Editing a minibinder against a Xanthomonadaceae sensor kinase

The starting design is a 68-residue minibinder that lays its first strand alongside a strand of its target, a hybrid sensor histidine kinase/response regulator from Xanthomonadaceae. All structures and binding outcomes here are computed predictions, not measurements.

Starting design: GIRPLVIDDDVFSLTITRKGDIDSMIAAMIGLIEDTPYEIVDVEPVPSLPGDPDTYTAIFTVRRRPAQ

Target, possibly a single domain of the protein: MPIAVPPFPRATGDAAAAIRARDWRGTVLGEPAQWPVALRCALELMLNSPESMYLVRGPELVFFHNDAYAPILGPRLHGAIGQPLRVLWADA

This is the structural model for those sequences.
Amino acid sequence: MPIAVPPFPRATGDAAAAIRARDWRGTVLGEPAQWPVALRCALELMLNSPESMYLVRGPELVFFHNDAYAPILGPRLHGAIGQPLRVLWADA
Amino acid sequence: GIRPLVIDDDVFSLTITRKGDIDSMIAAMIGLIEDTPYEIVDVEPVPSLPGDPDTYTAIFTVRRRPAQ
Repeated sequence: MPIAVPPFPRATGDAAAAIRARDWRGTVLGEPAQWPVALRCALELMLNSPESMYLVRGPELVFFHNDAYAPILGPRLHGAIGQPLRVLWADA
Repeated sequence: GIRPLVIDDDVFSLTITRKGDIDSMIAAMIGLIEDTPYEIVDVEPVPSLPGDPDTYTAIFTVRRRPAQ
């Protein structure tokens, strides 16, 4: 019996698409199906929110953001999903 | 730089960044989680990440309520 693949993330927009498109194999977080339910729910809350929001996960602070936050990232926007926060802001 | 945040399986940090003050951000987060199984367990104002110096950021630590 095949395991049902839940729709994830249940959100529209560029940030949700970036999460879907990223290859998570070999990353510290692993594949989205292995992520805790709480993390997946928090991401969907963020992705569907009109507030400018980001979320970090784990000791490396793996970065996720929503579309409302994207203008704040500016040039850093490209490839930001899944990067350690300290890499994105290395000069801060 | 930004200090590392420790997040376990049931506790996550979510931020709000906006123009305004922390009270408005708290009200916004309360509205976002009102009908969810999440509760706020901490709020920490932090410097906004670079990009828009006129904003303020709050890190909300939220927890999924345990099942009874």

Binder T15 and T17 form backbone hydrogen bonds with target Y54 and S52, while binder L14 rests against target A42, M46, M53 and L55. Binder R18 makes a salt bridge with target E51, and the binder's helix meets target S49, E51 and M53. From a loop, binder L49 reaches target Y54, L85 and W89.

1. Q: Are D9F and P50K predicted to be good or bad for binding? A: Very bad. Both binder positions lie in loops, where D9 grazes target A38 and P50 leans on target W89. The edited binder cannot be placed reliably, so no new contacts explain the drop.

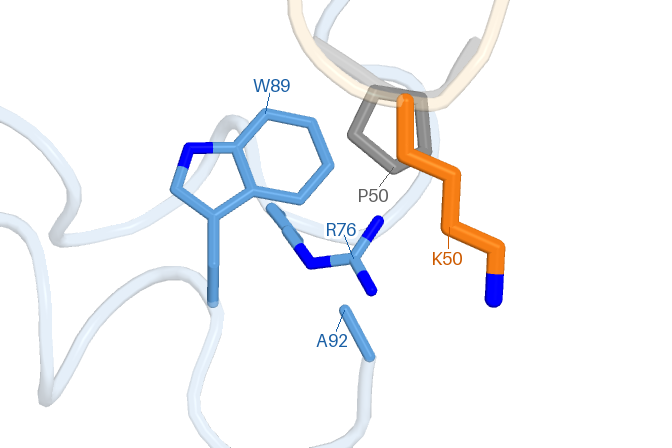
P50K near target R76, W89 and A92, with the old side chain gray, the new one orange and target residues blue. The close-ups each come from a single predicted structure, whose polar contacts are dashed; only those that persist from model to model count as bonds in the text.

2. Q: Are P4M and L14Y expected to hurt binding? A: Yes, severely. Binder loop residue P4 only skims target P59 and L61, but binder L14 sits in the nonpolar patch around target M53. Tyrosine may be too large or polar there, though there is no dependable model of the complex to show it.

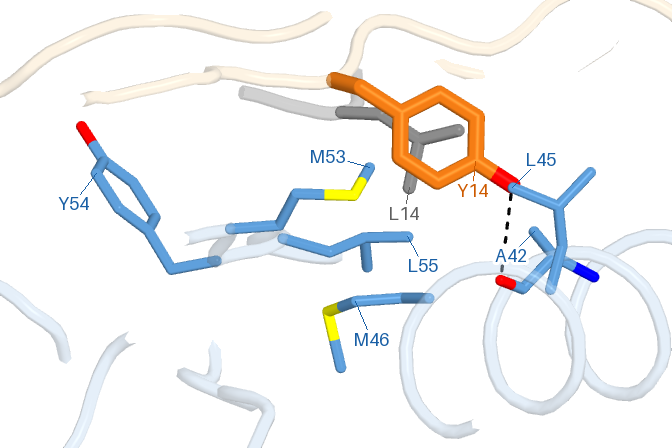
L14Y among target A42, L45, M46, M53, Y54 and L55.

3. Q: Do T15V and L49A bring a predicted gain, loss or no change? A: A large loss. Valine lacks the hydroxyl that binder T15 offers the backbone of target Y54, and alanine shortens the binder's reach toward target L85 and W89. The binder's placement becomes uncertain, and either edit could be responsible.

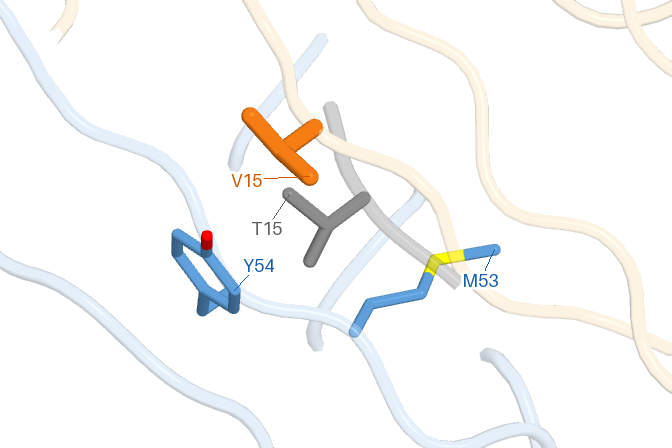
T15V beside target M53 and Y54.

4. Q: Is the design with I7D and S13V a predicted improvement over the best design so far, still the starting one? A: Yes, an improvement. Binder loop position 7 trades a faint touch on target R57 for packing against target P59. In the first strand, binder S13 only brushes target L55, whereas V13 packs and pairs backbones with target V56, perhaps helped by valine's preference for strands. Some contacts fade, including binder P50 with target W89. Both edits are kept.

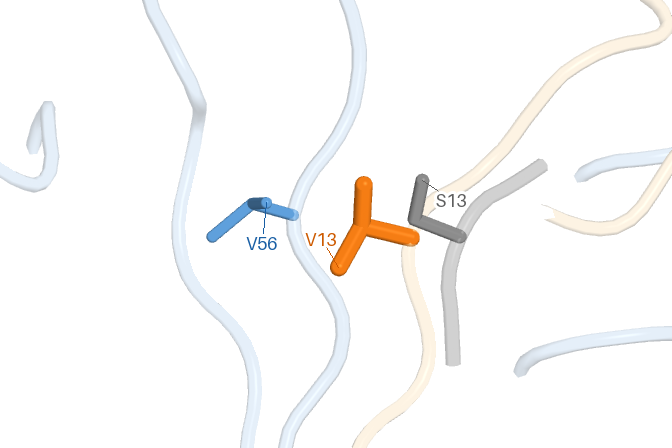
S13V beside target V56.

5. Q: What verdict describes the predicted effect of L5V and P50S on binding? A: Improvement. Neither old loop residue now holds a lasting contact, while binder V5 lightly meets target G58 and P59, and binder S50 grazes target I72 and W89. Binder L49 also regains target Y54, so the loops may settle more comfortably. Both edits carry forward.

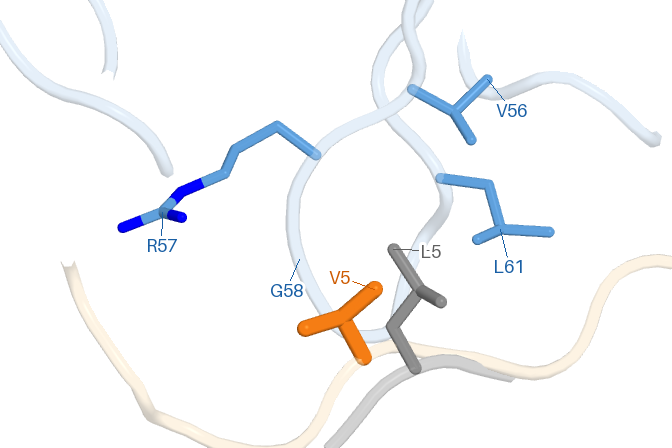
L5V near target V56, R57, G58 and L61.

6. Q: Good or bad for modelled binding: I2A with T15V? A: Very bad. Binder I2, in the opening loop, lies against target Y54, V56 and L61, and alanine loses that hold. Binder V15 keeps the backbone pairing with target Y54 but lacks threonine's additional hydrogen bond. Either loss could matter.

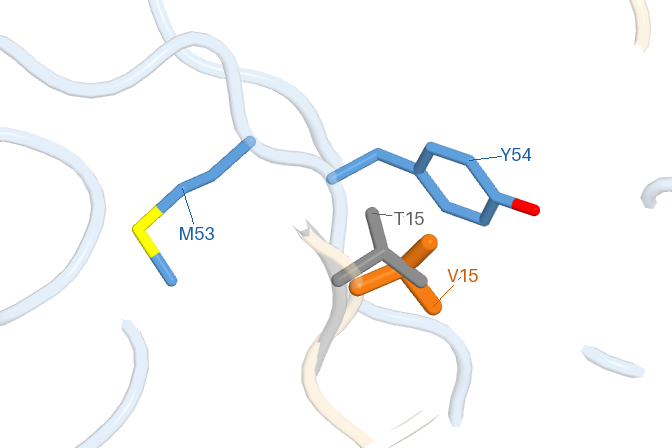
T15V with target M53 and Y54.

7. Q: Do I2P and T15V hurt predicted binding? A: Yes, badly. Like alanine, proline at binder position 2 gives up target Y54, V56 and L61, and valine again removes the hydroxyl bond to target Y54. Because T15V recurs, the cost of losing isoleucine cannot be separated out.

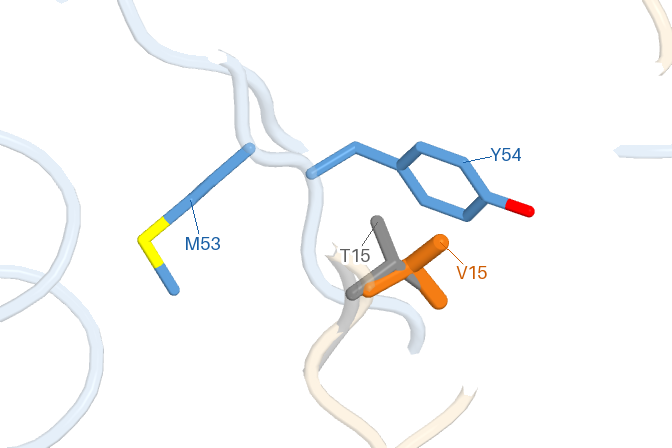
T15V next to target M53 and Y54.

8. Q: Gain, loss or no change in computed binding from V11S, R18G and T57D? A: Gain. In the binder's third strand, T57 hardly reaches target Y54, while D57 packs against it and forms a hydrogen bond, plausibly with the tyrosine hydroxyl. In the first strand, binder S11 preserves a backbone bond to target R57, and binder G18 gives up the salt bridge with target E51. The new bond may outweigh that loss, but no edit is tested alone. All three are kept.

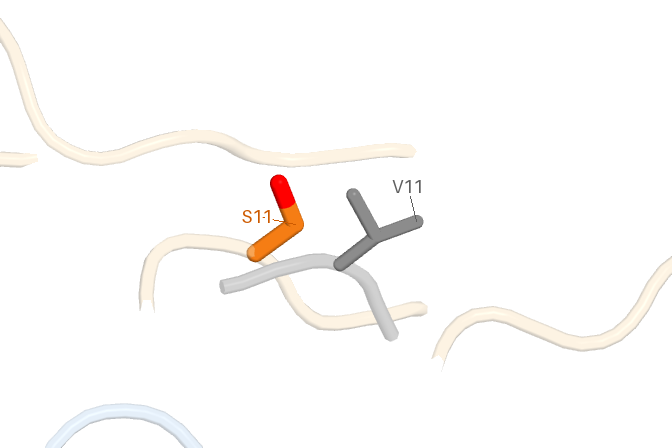
V11S, with no target residue near enough to draw.

9. Q: Is the design with F12W, T17L and S50M expected to improve on the best design so far? A: No, it is a long step backward. Binder strand residue F12 contacts target A38 and A42, but W12 keeps only the latter. Binder L17 adds packing against target S52, and binder M50 presses closer to target I72 and W89. Meanwhile binder V5 and D8 lose contacts along target R57 to P59, suggesting that the added bulk shifts the fit.

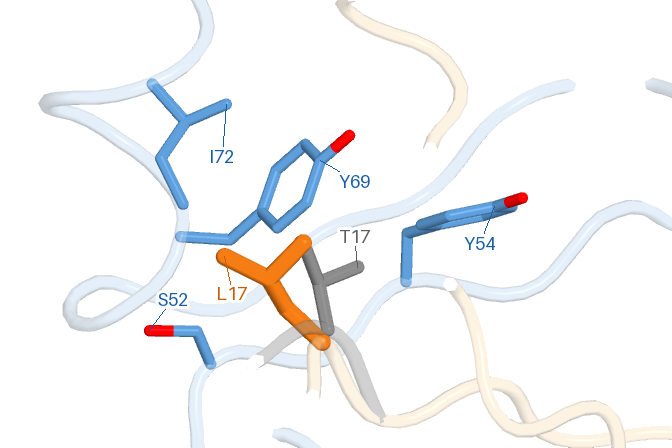
T17L among target S52, Y54, Y69 and I72.

10. Q: What binding change is predicted for T15V, I26T and E34A? A: None. Binder helix positions 26 and 34 stay off the interface, and V15 retains the pairing and packing with target Y54. In the best design so far, binder T15 already lacks its additional hydrogen bond, which may be why valine is tolerated here. The edits are not kept.

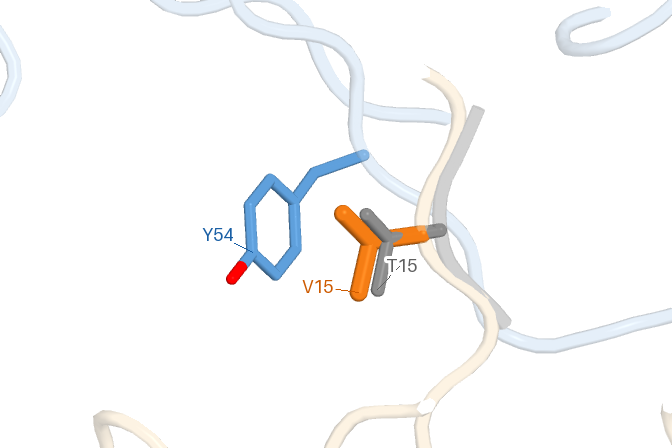
T15V beside target Y54.

11. Q: Are L14Q and L49K good or bad for predicted binding? A: Very bad. Binder Q14 still meets target M46, M53 and L55 and even bonds to the backbone of target Y54. Binder K49 keeps target W89 but loses Y54 and L85. Placing polar groups against these greasy surfaces probably costs more than the hydrogen bond returns.

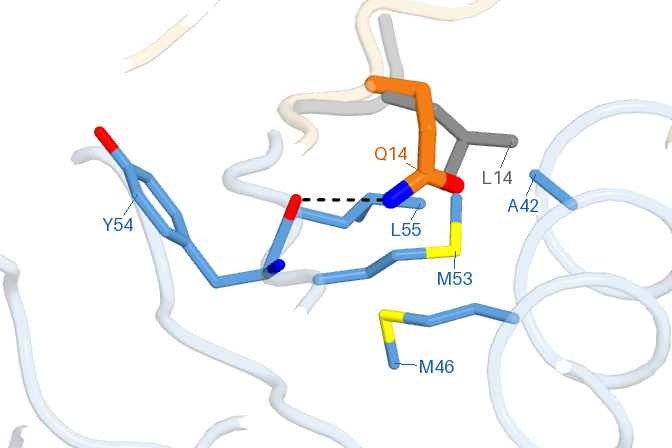
L14Q among target A42, M46, M53, Y54 and L55.

12. Q: Are V5L, S11V and S50P predicted to hurt binding? A: Yes, greatly. Each restores a starting residue. Binder L5 loses valine's packing against target G58 and P59, and binder positions 8 and 11 lose their backbone bonds to target R57. Closer contact between binder P50 and target I72 and W89 apparently cannot compensate.

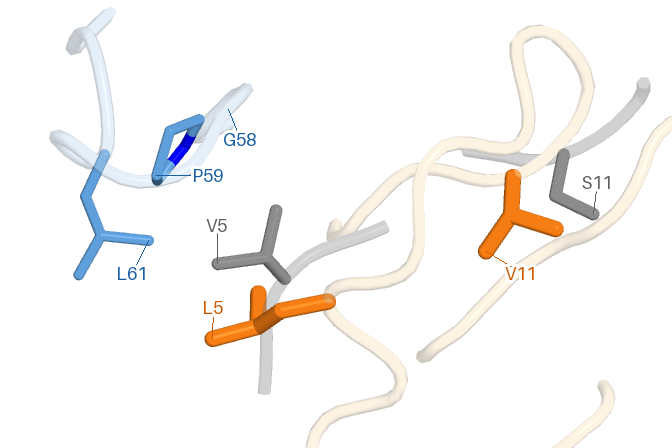
V5L and S11V with target G58, P59 and L61.

13. Q: Is a gain, a loss or no change expected from D9E, F12M and D57Y? A: A heavy loss. Beforehand, binder D9 rests on target P36, binder F12 on target A38 and A42, and binder D57 bonds to target Y54. Afterward no trustworthy arrangement emerges, leaving the cause unresolved.

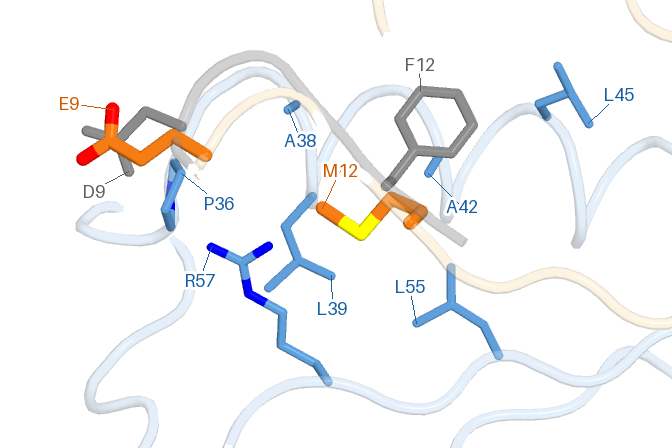
F12M and D9E near target P36, A38, L39, A42, L45, L55 and R57.

14. Q: Is the design with D9P and F12K a predicted improvement over the best design so far? A: No, it falls far behind. Proline may distort the binder loop beside target P36, and lysine is probably a poor substitute for a ring lying on target A38 and A42. Both ideas are conjecture, since the complex cannot be modelled with confidence.

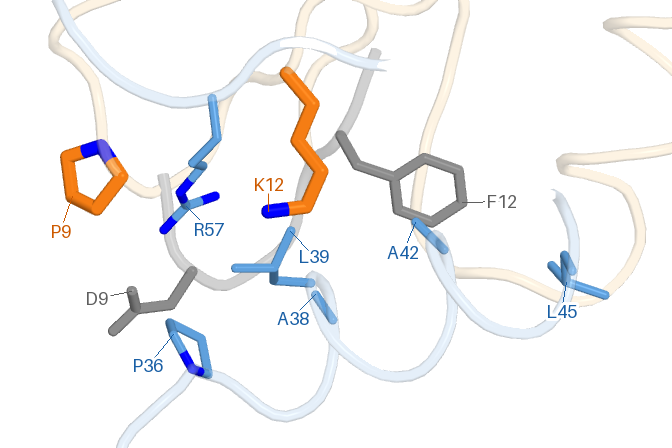
F12K and D9P near target P36, A38, L39, A42, L45 and R57.

15. Q: Which word sums up the computed binding effect of G1Q and L49A? A: Improvement. Binder position 1 stays free of the target, and binder A49 only brushes target Y54, L85 and W89, where leucine packs firmly. Binder R3 now settles against target L85, so the smaller side chain may make room, though G1Q could also contribute. Both edits carry forward.

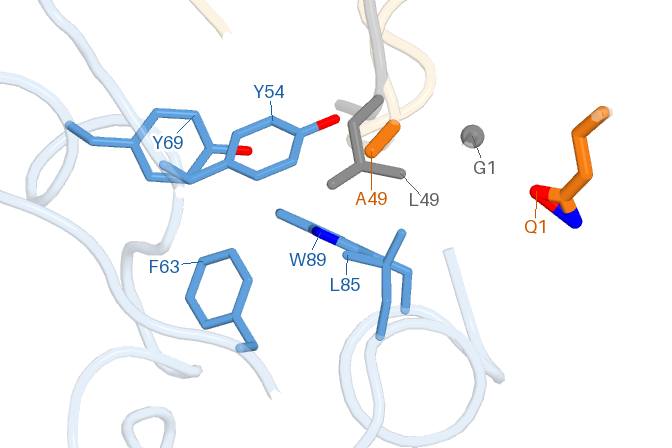
L49A and G1Q with target Y54, F63, Y69, L85 and W89.

16. Q: Good or bad for predicted binding: D21S with I30R? A: Neither. Binder loop position 21 and helix position 30 have no lasting contact with the target before or after, which likely explains the indifference. The edits are left behind.

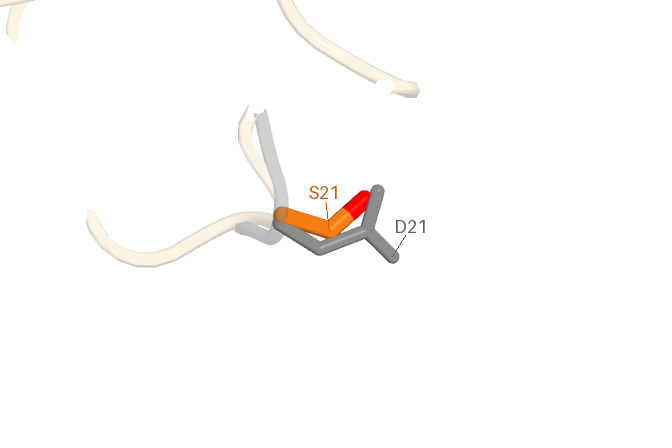
D21S, with no target residue within drawing range.

17. Q: Do D23E and I33L hurt modelled binding? A: No, it is essentially unchanged. In the binder's helix, position 23 remains clear of the target, and position 33 skims target L45 with either side chain. Neither of these conservative edits is kept.

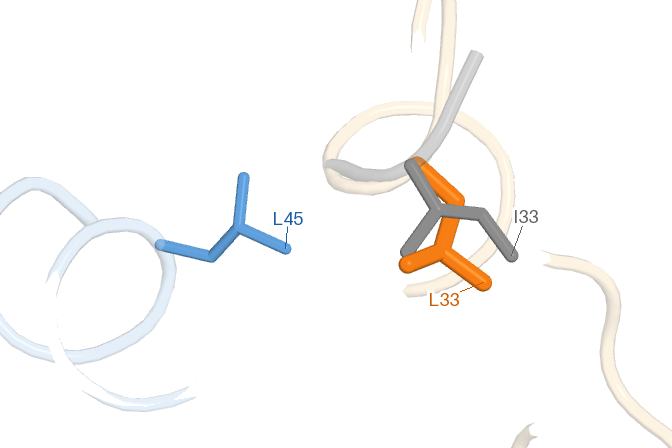
I33L beside target L45.

18. Q: Do D10E and D57P give a predicted gain, loss or no change? A: A large loss. Binder loop residue D10 merely grazes target A38, whereas binder D57 hydrogen-bonds to target Y54. Proline removes that carboxylate and may disrupt the third strand, but there is no reliable bound structure to confirm this.

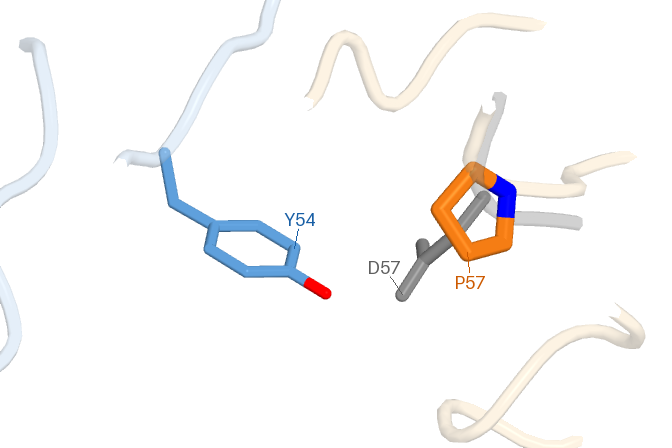
D57P beside target Y54.

19. Q: Is the design with P45E and S48A predicted to improve on the best design so far? A: No, it is on par. Binder position 45 in the second strand and position 48 in the following loop make no persistent target contact in either form. The edits are not kept.

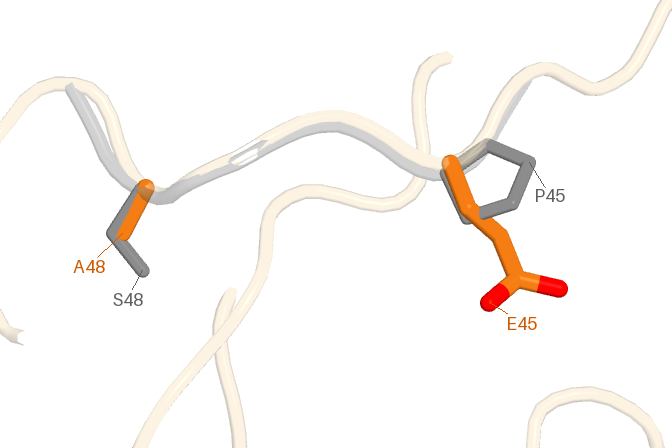
P45E and S48A, with no target residue close enough to show.

The best overall is design 15, predicted to bind far better than the start, with a confidently modelled interface. It carries G1Q, L5V, I7D, V11S, S13V, R18G, L49A, P50S and T57D.

Final sequence: QIRPVVDDDDSFVLTITGKGDIDSMIAAMIGLIEDTPYEIVDVEPVPSASGDPDTYDAIFTVRRRPAQ

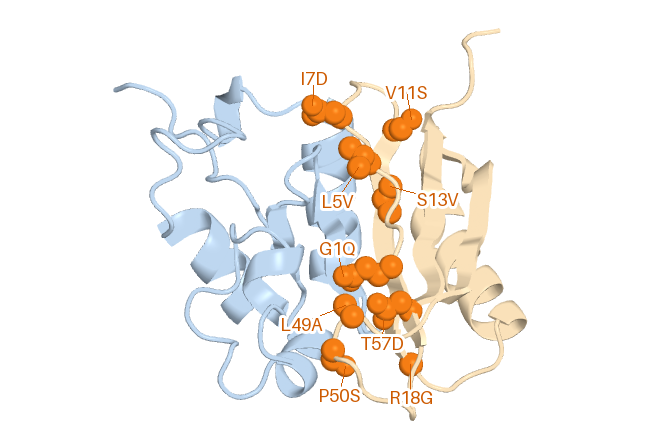
The final complex, with the target pale blue, the binder pale orange and side chains that differ from the start as orange spheres.

What does this target want from a binder? The predictions favor a strand that pairs with target Y54 and S52 through binder T15 and T17, with nonpolar side chains alongside: binder F12 against target A38 and A42, binder L14 against target M46, M53 and L55, and binder I16 and L32 against target M53. They also favor a binder loop that follows target R57 to P59 closely, with compact V5 and backbone bonds from V6, D8 and neighboring S11. The best design offers target Y54 a hydrogen-bond partner in binder D57 and keeps binder positions 49 and 50 small.

Because edits come in groups, these preferences are inferences. Predicted binding suffers in designs that put polar or bulkier residues at binder position 14, replace binder I2, F12 or D57, place lysine near target W89, or remove the hydroxyl of binder T15 while it bonds to the target. Edits confined to positions away from the interface change little, and added packing in one place is no guarantee of a better fit overall.